Antibody Fv variants against UPF0102 protein COV49_04180

The target is UPF0102 protein COV49_04180, from the Patescibacteria group.

Target sequence: MNYRQKVGKFGETLARDYLRRHGYEIIKTNLKVSYKEIDIIACRGRFVVFIEVKTRTSSAYGSADENLDSKKIDNLKKALNHYFYLNDNKLFNQEIDLNYVRIDLIAVDINRRKKIAKIKHYKDVAW

Starting Fv, with the heavy and light chains each numbered sequentially: VH: QITLKESGPTLVKPTQTLTLTCTVSGFSLSEMYIHWIRQPPGKALEWLGVIGRGGDAHYNAAFMSRLTITKDNSKNQVVLTMNNMDPVDTATYYCARVKGGFRTIAYWGQGTLVTVSS VL: DIQMTQSPSSLSASVGDRVTITCKASQDISYFLAWYQQKPGKAPKLLIYDASRRATGVPDRFSGSGYGTDFTFTISSLQPEDIATYFCQQQWSVYPTFGQGTKLEIK

The predicted pose of the binder on its target:
């Protein structure tokens, strides 16, 4: 596993821990839908939340959430719509009310020197 | 039952600001996207923008410089504000809600005709 | 912007006829296409979404097909109440765009 993969894996672990602390139940990780890998699928209340995790290890120009990669989010929306089309609106063989499906972004900024991480949770970013 | 209804002025003078209110019932605004769409007389529908569950709005690039969409979840109201109206902005204005997912628009208000003239 | 081009712009047919309307997208939009019916003075009514799925309560005589750039809407047996303008809409981008419409009249 190369450095970027190790950093990404660590960021995903931090994101899952953050979600659990904030009352989310983790349903699945690393779900492949078409050519997309969805980092985390979680629920809270009646919402099923599909979460993209972005991890960065430096204060490089721009933050992990700075680009607001609308193309990437749009592609994720299309992948999810395709998945539900093919699976008759089911996720893991359970019917899903698509009104309560949400896409979130978690940005993880890791300061390796201080061994701390800053986590920002952007809810309902599907635009 | 899901309903949406547009209200506001039906006549606006050029350069004035239009404010339209969409009042909804049968669902929670905190959980649904609301679109604004207009139709000039005899012409195609034009998408204006959308406001998301958390109150973030997104606009058609052609209108974004003069368009603002806001909402008040407790009042069940979504508000469209459009600055610097021109006679070409004469249209029927609709608010609408998705059926499910992100893009299937199924529930429409009855629409309100806004005429822009001197 | 994704441009949607409908044909024909107007169409006259008899009760019981099969009616076909086409919609062409300026780029590949997969199956992300919807069809609407709009009667004079009324808001659009969703008939078909995802190219081929009927909305709730829509009669079986309405159907849609297509993938990519070329889409077809069909009324299998025209009824008097089907007099309307029909629009397609791409569901591909966050900026929906609409076809210019096809006005359908009964002979």
């Amino acid at each position: 596993m190369n450095y970027r993969q190790k950093v990404g894996k660590f960021g995903e672990t931090l994101a899952r821990d953050y979600l659990r602390r904030h009352g989310y139940e983790i349903i699945k990780t690393n779900l492949k839908v078409s050519y997309k890998e969805i980092d985390i699928i979680a629920c809270r209340g009646r919402f099923v939340v599909f979460i993209e995790v972005k991890t960065r290890t430096s204060s490089a120009y721009g933050s992990a959430d700075e680009n607001l990669d609308s193309k990437k989010i749009d592609n994720l929306k299309k992948a999810l719509n395709h998945y539900f089309y093919l699976n008759d609106n089911k996720l893991f063989n359970q019917e899903i009310d698509l009104n309560y499906v949400r896409i979130d972004l978690i940005a993880v900024d890791i300061n390796r020197r201080k061994k701390i991480a800053k986590i920002k949770h952007y809810k309902d970013v599907a635009w | 039952q899901i309903t949406l209804k547009e209200s506001g002025p039906t006549l606006v003078k050029p350069t004035q600001t239009l404010t339209l209110t969409c009042t909804v019932s049968g669902f929670s605004l905190s959980e649904m996207y609301i679109h604004w769409i207009r139709q000039p007389p005899g012409k195609a529908l034009e998408w204006l923008g959308v406001i998301g569950r958390g109150g973030d709005a997104h606009y058609n690039a052609a209108f974004m410089s003069r368009l603002t969409i806001t909402k008040d979840n407790s009042k069940n109201q979504v508000v469209l504000t459009m600055n610097n109206m021109d006679p070409v902005d004469t249209a029927t204005y609709y608010c609408a809600r998705v059926k499910g997912g992100f893009r299937t628009i199924a529930y429409w208000g009855q629409g309100t005709l806004v005429t822009v003239s001197s | 912007d994704i441009q949607m081009t409908q044909s024909p712009s107007s169409l006259s047919a008899s009760v019981g006829d099969r009616v076909t309307i086409t919609c062409k997208a300026s780029q590949d939009i997969s199956y992300f296409l919807a069809w609407y019916q709009q009667k004079p003075g009324k808001a659009p009514k969703l008939l078909i979404y995802d190219a081929s799925r009927r909305a709730t309560g829509v009669p079986d005589r309405f159907s849609g097909s297509g993938y990519g750039t070329d889409f077809t809407f069909t009324i299998s047996s025209l009824q008097p109440e089907d007099i309307a303008t029909y629009f397609c809409q791409q569901q591909w981008s966050v900026y929906p765009t609409f076809g210019q419409g096809t006005k359908l009249e009964i002979k």

Every structure and binding outcome here is a computed prediction, and none comes from an experiment.

1. Heavy Y33N in CDR-H1 and heavy G101D in CDR-H3 together give a poorer predicted binder than the starting design. Heavy Y33 hydrogen-bonds to target D124 and rests against target W127, while heavy G101 forms a backbone-to-backbone hydrogen bond with target L98. Asparagine lacks tyrosine's ring and reach, and aspartate adds bulk and charge where the backbones meet. The variant has no reliable pose, and either mutation could be responsible. The start remains the incumbent.

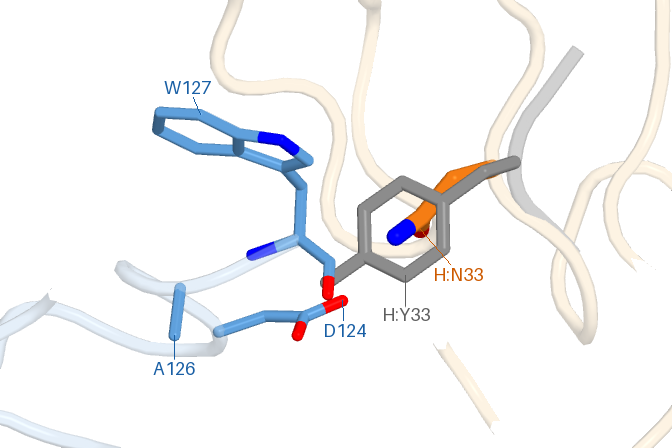
Heavy Y33N beside target D124, A126 and W127, with the old side chain in gray, the new one in orange and target residues in blue. Only one of the repeated predictions is pictured each time, with dashes for its possible hydrogen bonds; a bond that most other predictions lack is treated as absent in the text.

2. Pairing heavy R103K in CDR-H3 with light F32Y in CDR-L1 is expected to hurt. In the incumbent, heavy R103 sits near the like-charged target K77, and light F32 lies against target K78 and N81. Lysine keeps that potential repulsion, and tyrosine adds a hydroxyl that needs room and a partner. Both changes look conservative, but the variant cannot be placed with confidence and their effects cannot be separated.

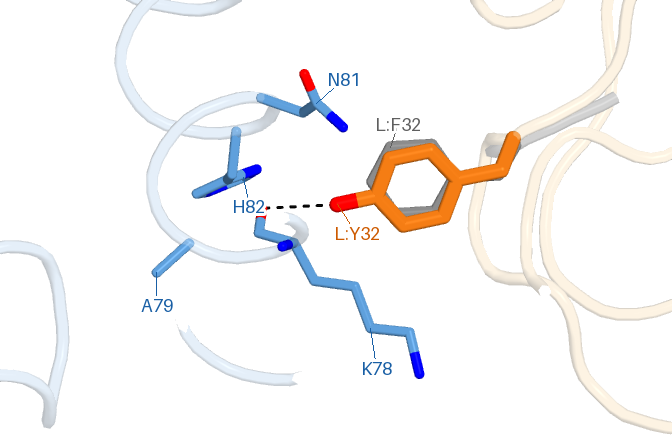
Light F32Y with target K78, A79, N81 and H82.

3. Heavy Y33V with heavy R53Y, in CDR-H2, is a predicted loss. Heavy R53 leans on target F47, forms a salt bridge with target D124 and hydrogen-bonds to the backbone of target N99 and V101. Tyrosine cannot supply that charge, and valine at heavy 33 has no hydroxyl to offer the same aspartate. Removing both partners of target D124 may be the cause, although the variant's pose is too uncertain to tell.

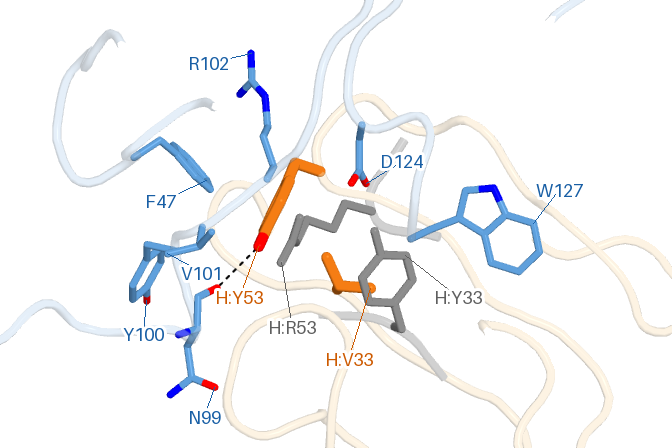
Heavy R53Y and Y33V among target residues including F47, N99, V101, D124 and W127.

4. Heavy G54L in CDR-H2 and light W92L in CDR-L3 together give a better predicted binder. Glycine at heavy 54 only grazes target D124, whereas leucine settles against target K123. At light 92, leucine keeps the contact that tryptophan makes with target K78. A lysine's long hydrocarbon stem is a reasonable partner for leucine, so either site could contribute. Both mutations carry forward in the new incumbent.

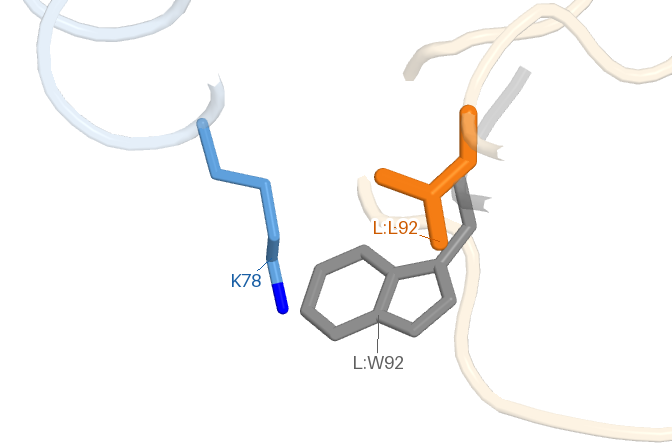
Light W92L next to target K78.

5. Heavy R53K alone brings a large predicted loss. The incumbent's arginine touches target F47, pairs with target D124 and hydrogen-bonds to the backbone of target N99. With lysine, no dependable pose emerges. Positive charge is apparently not enough here: the site may need arginine's longer reach and its flat guanidinium group, which donates hydrogen bonds in several directions.

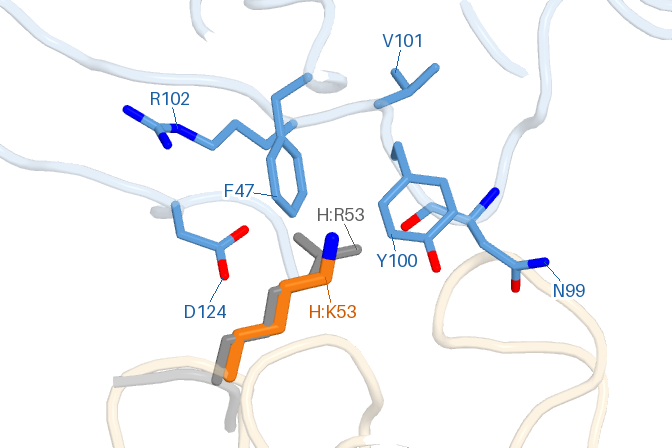
Heavy R53K laid onto the earlier design's pose, with target residues including F47, N99 and D124.

6. Heavy G101D, now by itself, is expected to hurt badly. In this incumbent the glycine only brushes target L98 and N99, so lost contacts hardly explain the result, and the aspartate variant's placement is uncertain. Glycine may allow a loop shape or a close approach that a charged side chain prevents. A residue can matter even when it touches very little.

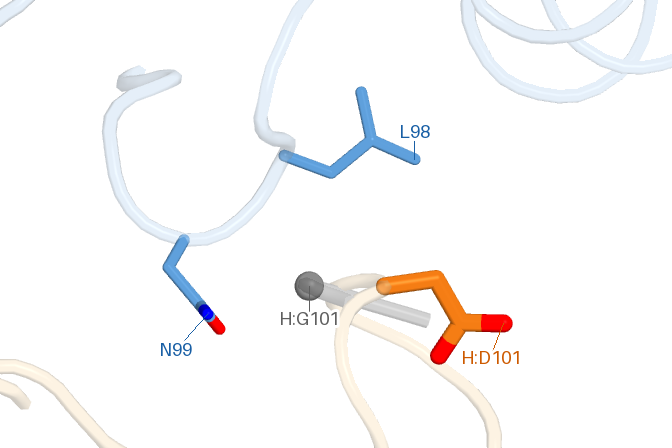
Heavy G101D near target L98 and N99.

7. With heavy R53H, the Fv is a much poorer predicted binder. There is no trustworthy pose to show what becomes of the arginine's contacts with target F47, N99 and D124. Histidine is flat and can hydrogen-bond, but it is shorter and mostly uncharged at neutral pH. It probably cannot link the target's aspartate and backbone as arginine does.

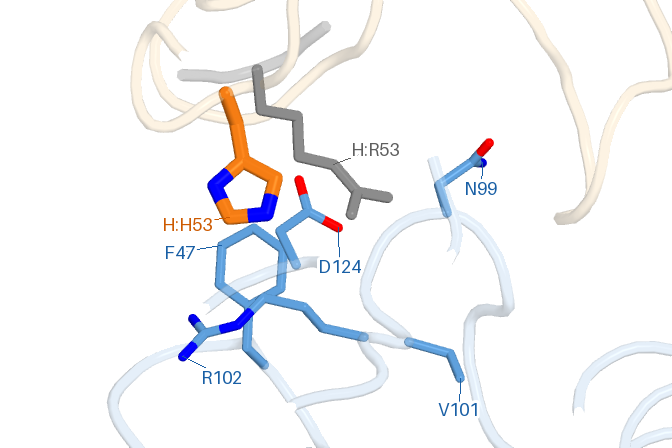
Heavy R53H with target F47, N99, V101, R102 and D124.

8. Light Y31K, in CDR-L1, produces a large predicted loss. The tyrosine nestles against target H82 and Y85 and hydrogen-bonds to both the side chain and the backbone of that histidine. The lysine variant has no well-defined binding position. This ring-rich stretch of target helix seems better served by a rigid aromatic with a polar tip than by a flexible, charged chain.

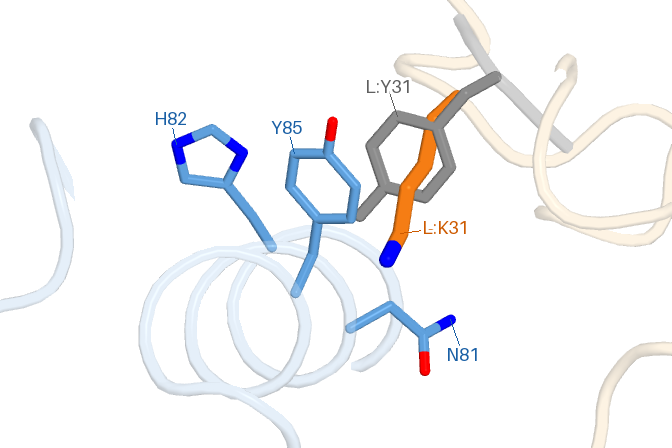
Light Y31K beside target N81, H82 and Y85.

9. Heavy Y33Q makes a poorer predicted binder. Glutamine still touches target W127, but trades the tyrosine's hydrogen bond and packing with target D124 for a hydrogen bond to the backbone of target A126. Elsewhere, hydrogen bonds appear from the heavy R53 backbone to target D124 and from light S93 to target D74. Others vanish, from the heavy G100 backbone to target N99 and from light Y31 to the target H82 backbone. The new bonds apparently do not make up for what is lost.

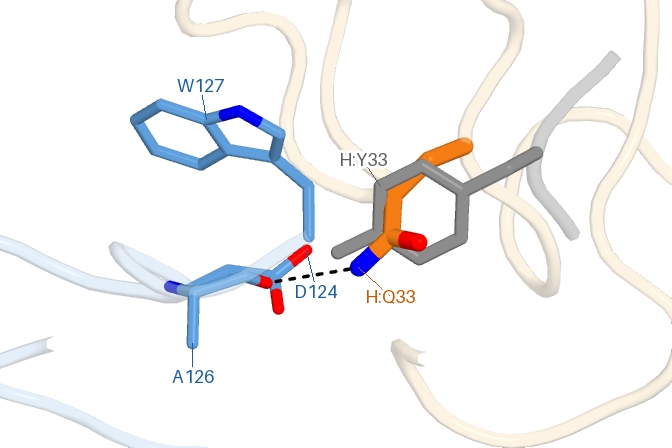
Heavy Y33Q with target D124, A126 and W127.

10. Combining heavy F102T and heavy R103K, neighbors in CDR-H3, is expected to hurt a great deal. Heavy F102 rests on target N81. Heavy R103, though still near target K77, lies against target W127 in this incumbent and hydrogen-bonds to its backbone. Threonine offers less nonpolar surface and lysine fewer ways to hydrogen-bond, but with two changes and no reliable pose, the cause stays open.

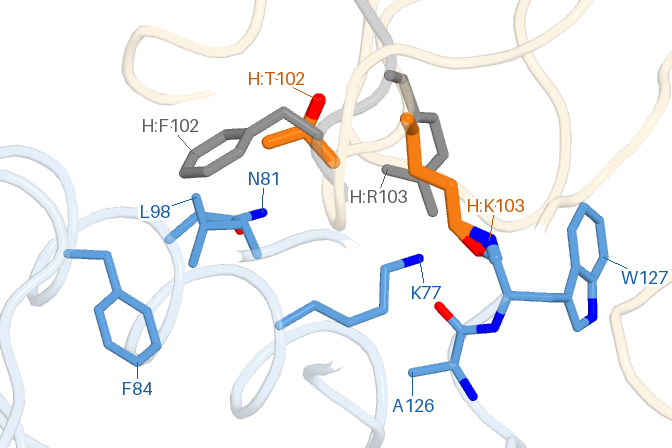
Heavy R103K and F102T among target residues including K77, N81, F84 and W127.

11. Heavy K99D, in CDR-H3, is a predicted gain and joins the incumbent. The lysine scarcely reaches target N99, while aspartate hydrogen-bonds to it, a natural pairing of a carboxylate with an amide. Heavy Y33 also gains a hydrogen bond to the backbone of target A126, and light R53 a salt bridge with target D88. The benefit may therefore come partly from a shift in how the whole Fv sits.

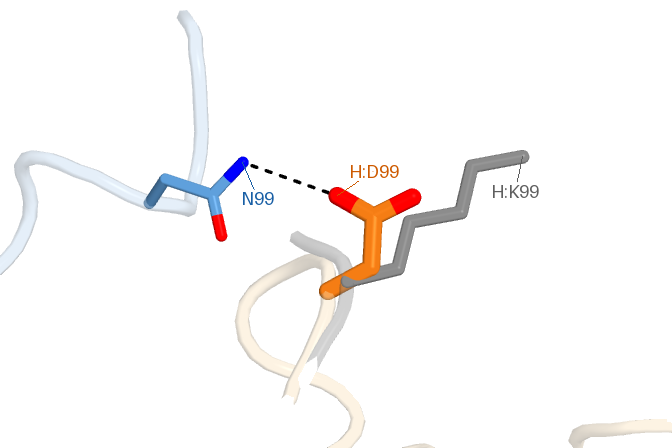
Heavy K99D next to target N99.

12. Heavy F102V yields a better predicted binder, which becomes the incumbent. By now the phenylalanine only skims target N81, and valine makes no lasting target contact, so direct contacts do not explain the gain. Nearby, heavy R97 gains a hydrogen bond to target N99 as heavy D99 loses its own, and the heavy G101 backbone bonds to target N89. Heavy Y33 loses its packing against target D124. The smaller side chain may let CDR-H3 settle differently.

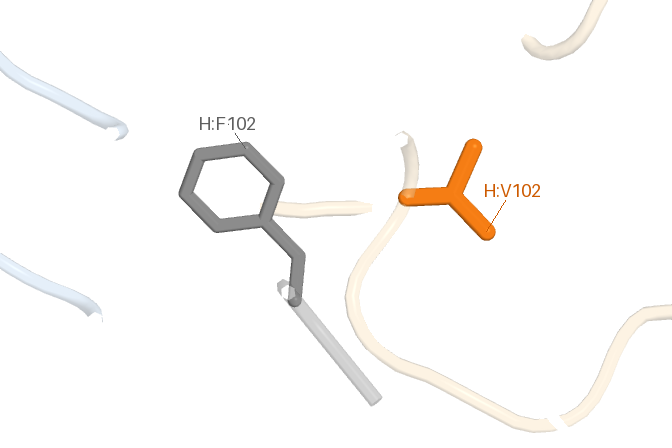
Heavy F102V, with the F102 binder laid onto the V102 variant's pose and no target residue close enough to draw.

13. Heavy L54Q leaves predicted binding about the same, so the incumbent keeps leucine. Where leucine lies against target K123, glutamine hydrogen-bonds to that residue's backbone. The exchange looks roughly even, suggesting that either a nonpolar or a polar contact can serve here.

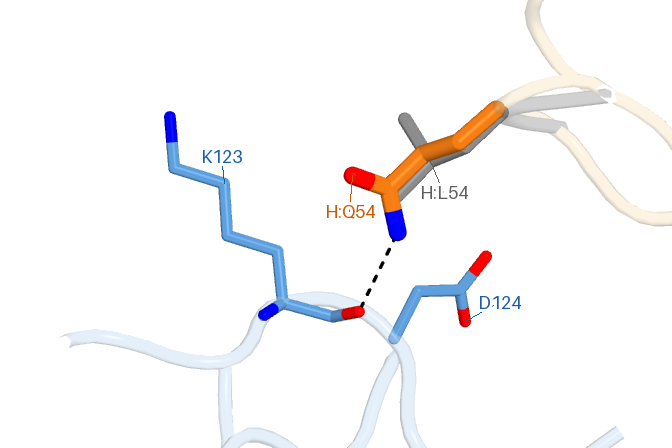
Heavy L54Q beside target K123 and D124.

14. Heavy R53L is a large predicted loss. Leucine sits against target F47 and D124, but the salt bridge to that aspartate and the hydrogen bonds to the backbone of target N99 and V101 are gone. Since packing survives, the polar network is probably the main thing arginine contributes.

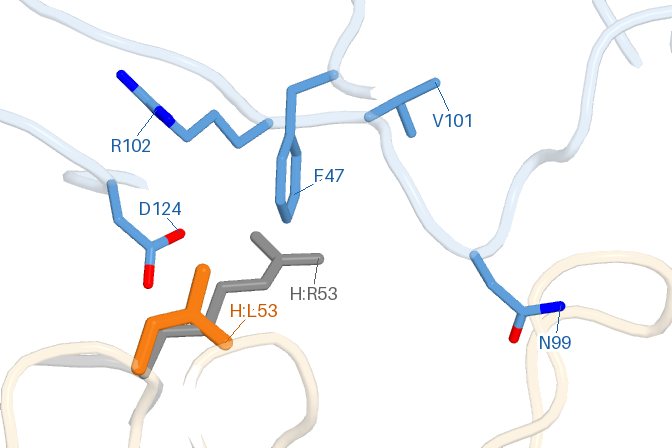
Heavy R53L with target F47, N99, V101, R102 and D124.

The best design overall is variant 12, which carries heavy G54L, K99D and F102V along with light W92L. It is a far better predicted binder than the start, and its interface is modelled with confidence.

Its sequence: VH: QITLKESGPTLVKPTQTLTLTCTVSGFSLSEMYIHWIRQPPGKALEWLGVIGRLGDAHYNAAFMSRLTITKDNSKNQVVLTMNNMDPVDTATYYCARVDGGVRTIAYWGQGTLVTVSS VL: DIQMTQSPSSLSASVGDRVTITCKASQDISYFLAWYQQKPGKAPKLLIYDASRRATGVPDRFSGSGYGTDFTFTISSLQPEDIATYFCQQQLSVYPTFGQGTKLEIK

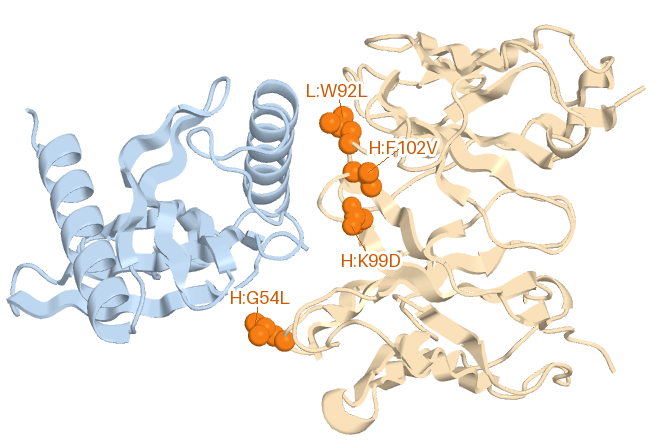
The whole final complex, with the target in pale blue, the binder in pale orange and the side chains that differ from the start as orange spheres.

The predictions favor, most clearly, arginine at heavy 53, where it joins target D124 to the backbone of target N99 and V101 while resting on target F47. They also favor tyrosine at heavy 33, against target D124 and W127, and at light 31, against target H82 and Y85. Each of these side chains combines packing with hydrogen bonding. Around them, at positions not varied here, heavy E31 pairs with target R46, and heavy W47, V50 and H58 and light V94 surround target W127.

In CDR-H3, the favored residues are aspartate over lysine at heavy 99, glycine at heavy 101 and valine over phenylalanine at heavy 102, perhaps because they help seat the loop near target N89 and N99. Heavy 54 accepts leucine or glutamine beside target K123, and leucine at light 92 maintains the contact with target K78.

The predictions argue against lysine, histidine or leucine at heavy 53, glutamine at heavy 33, lysine at light 31 and aspartate at heavy 101. Heavy R103K also deserves caution: it is never tested alone, but both variants that carry it are poorer predicted binders.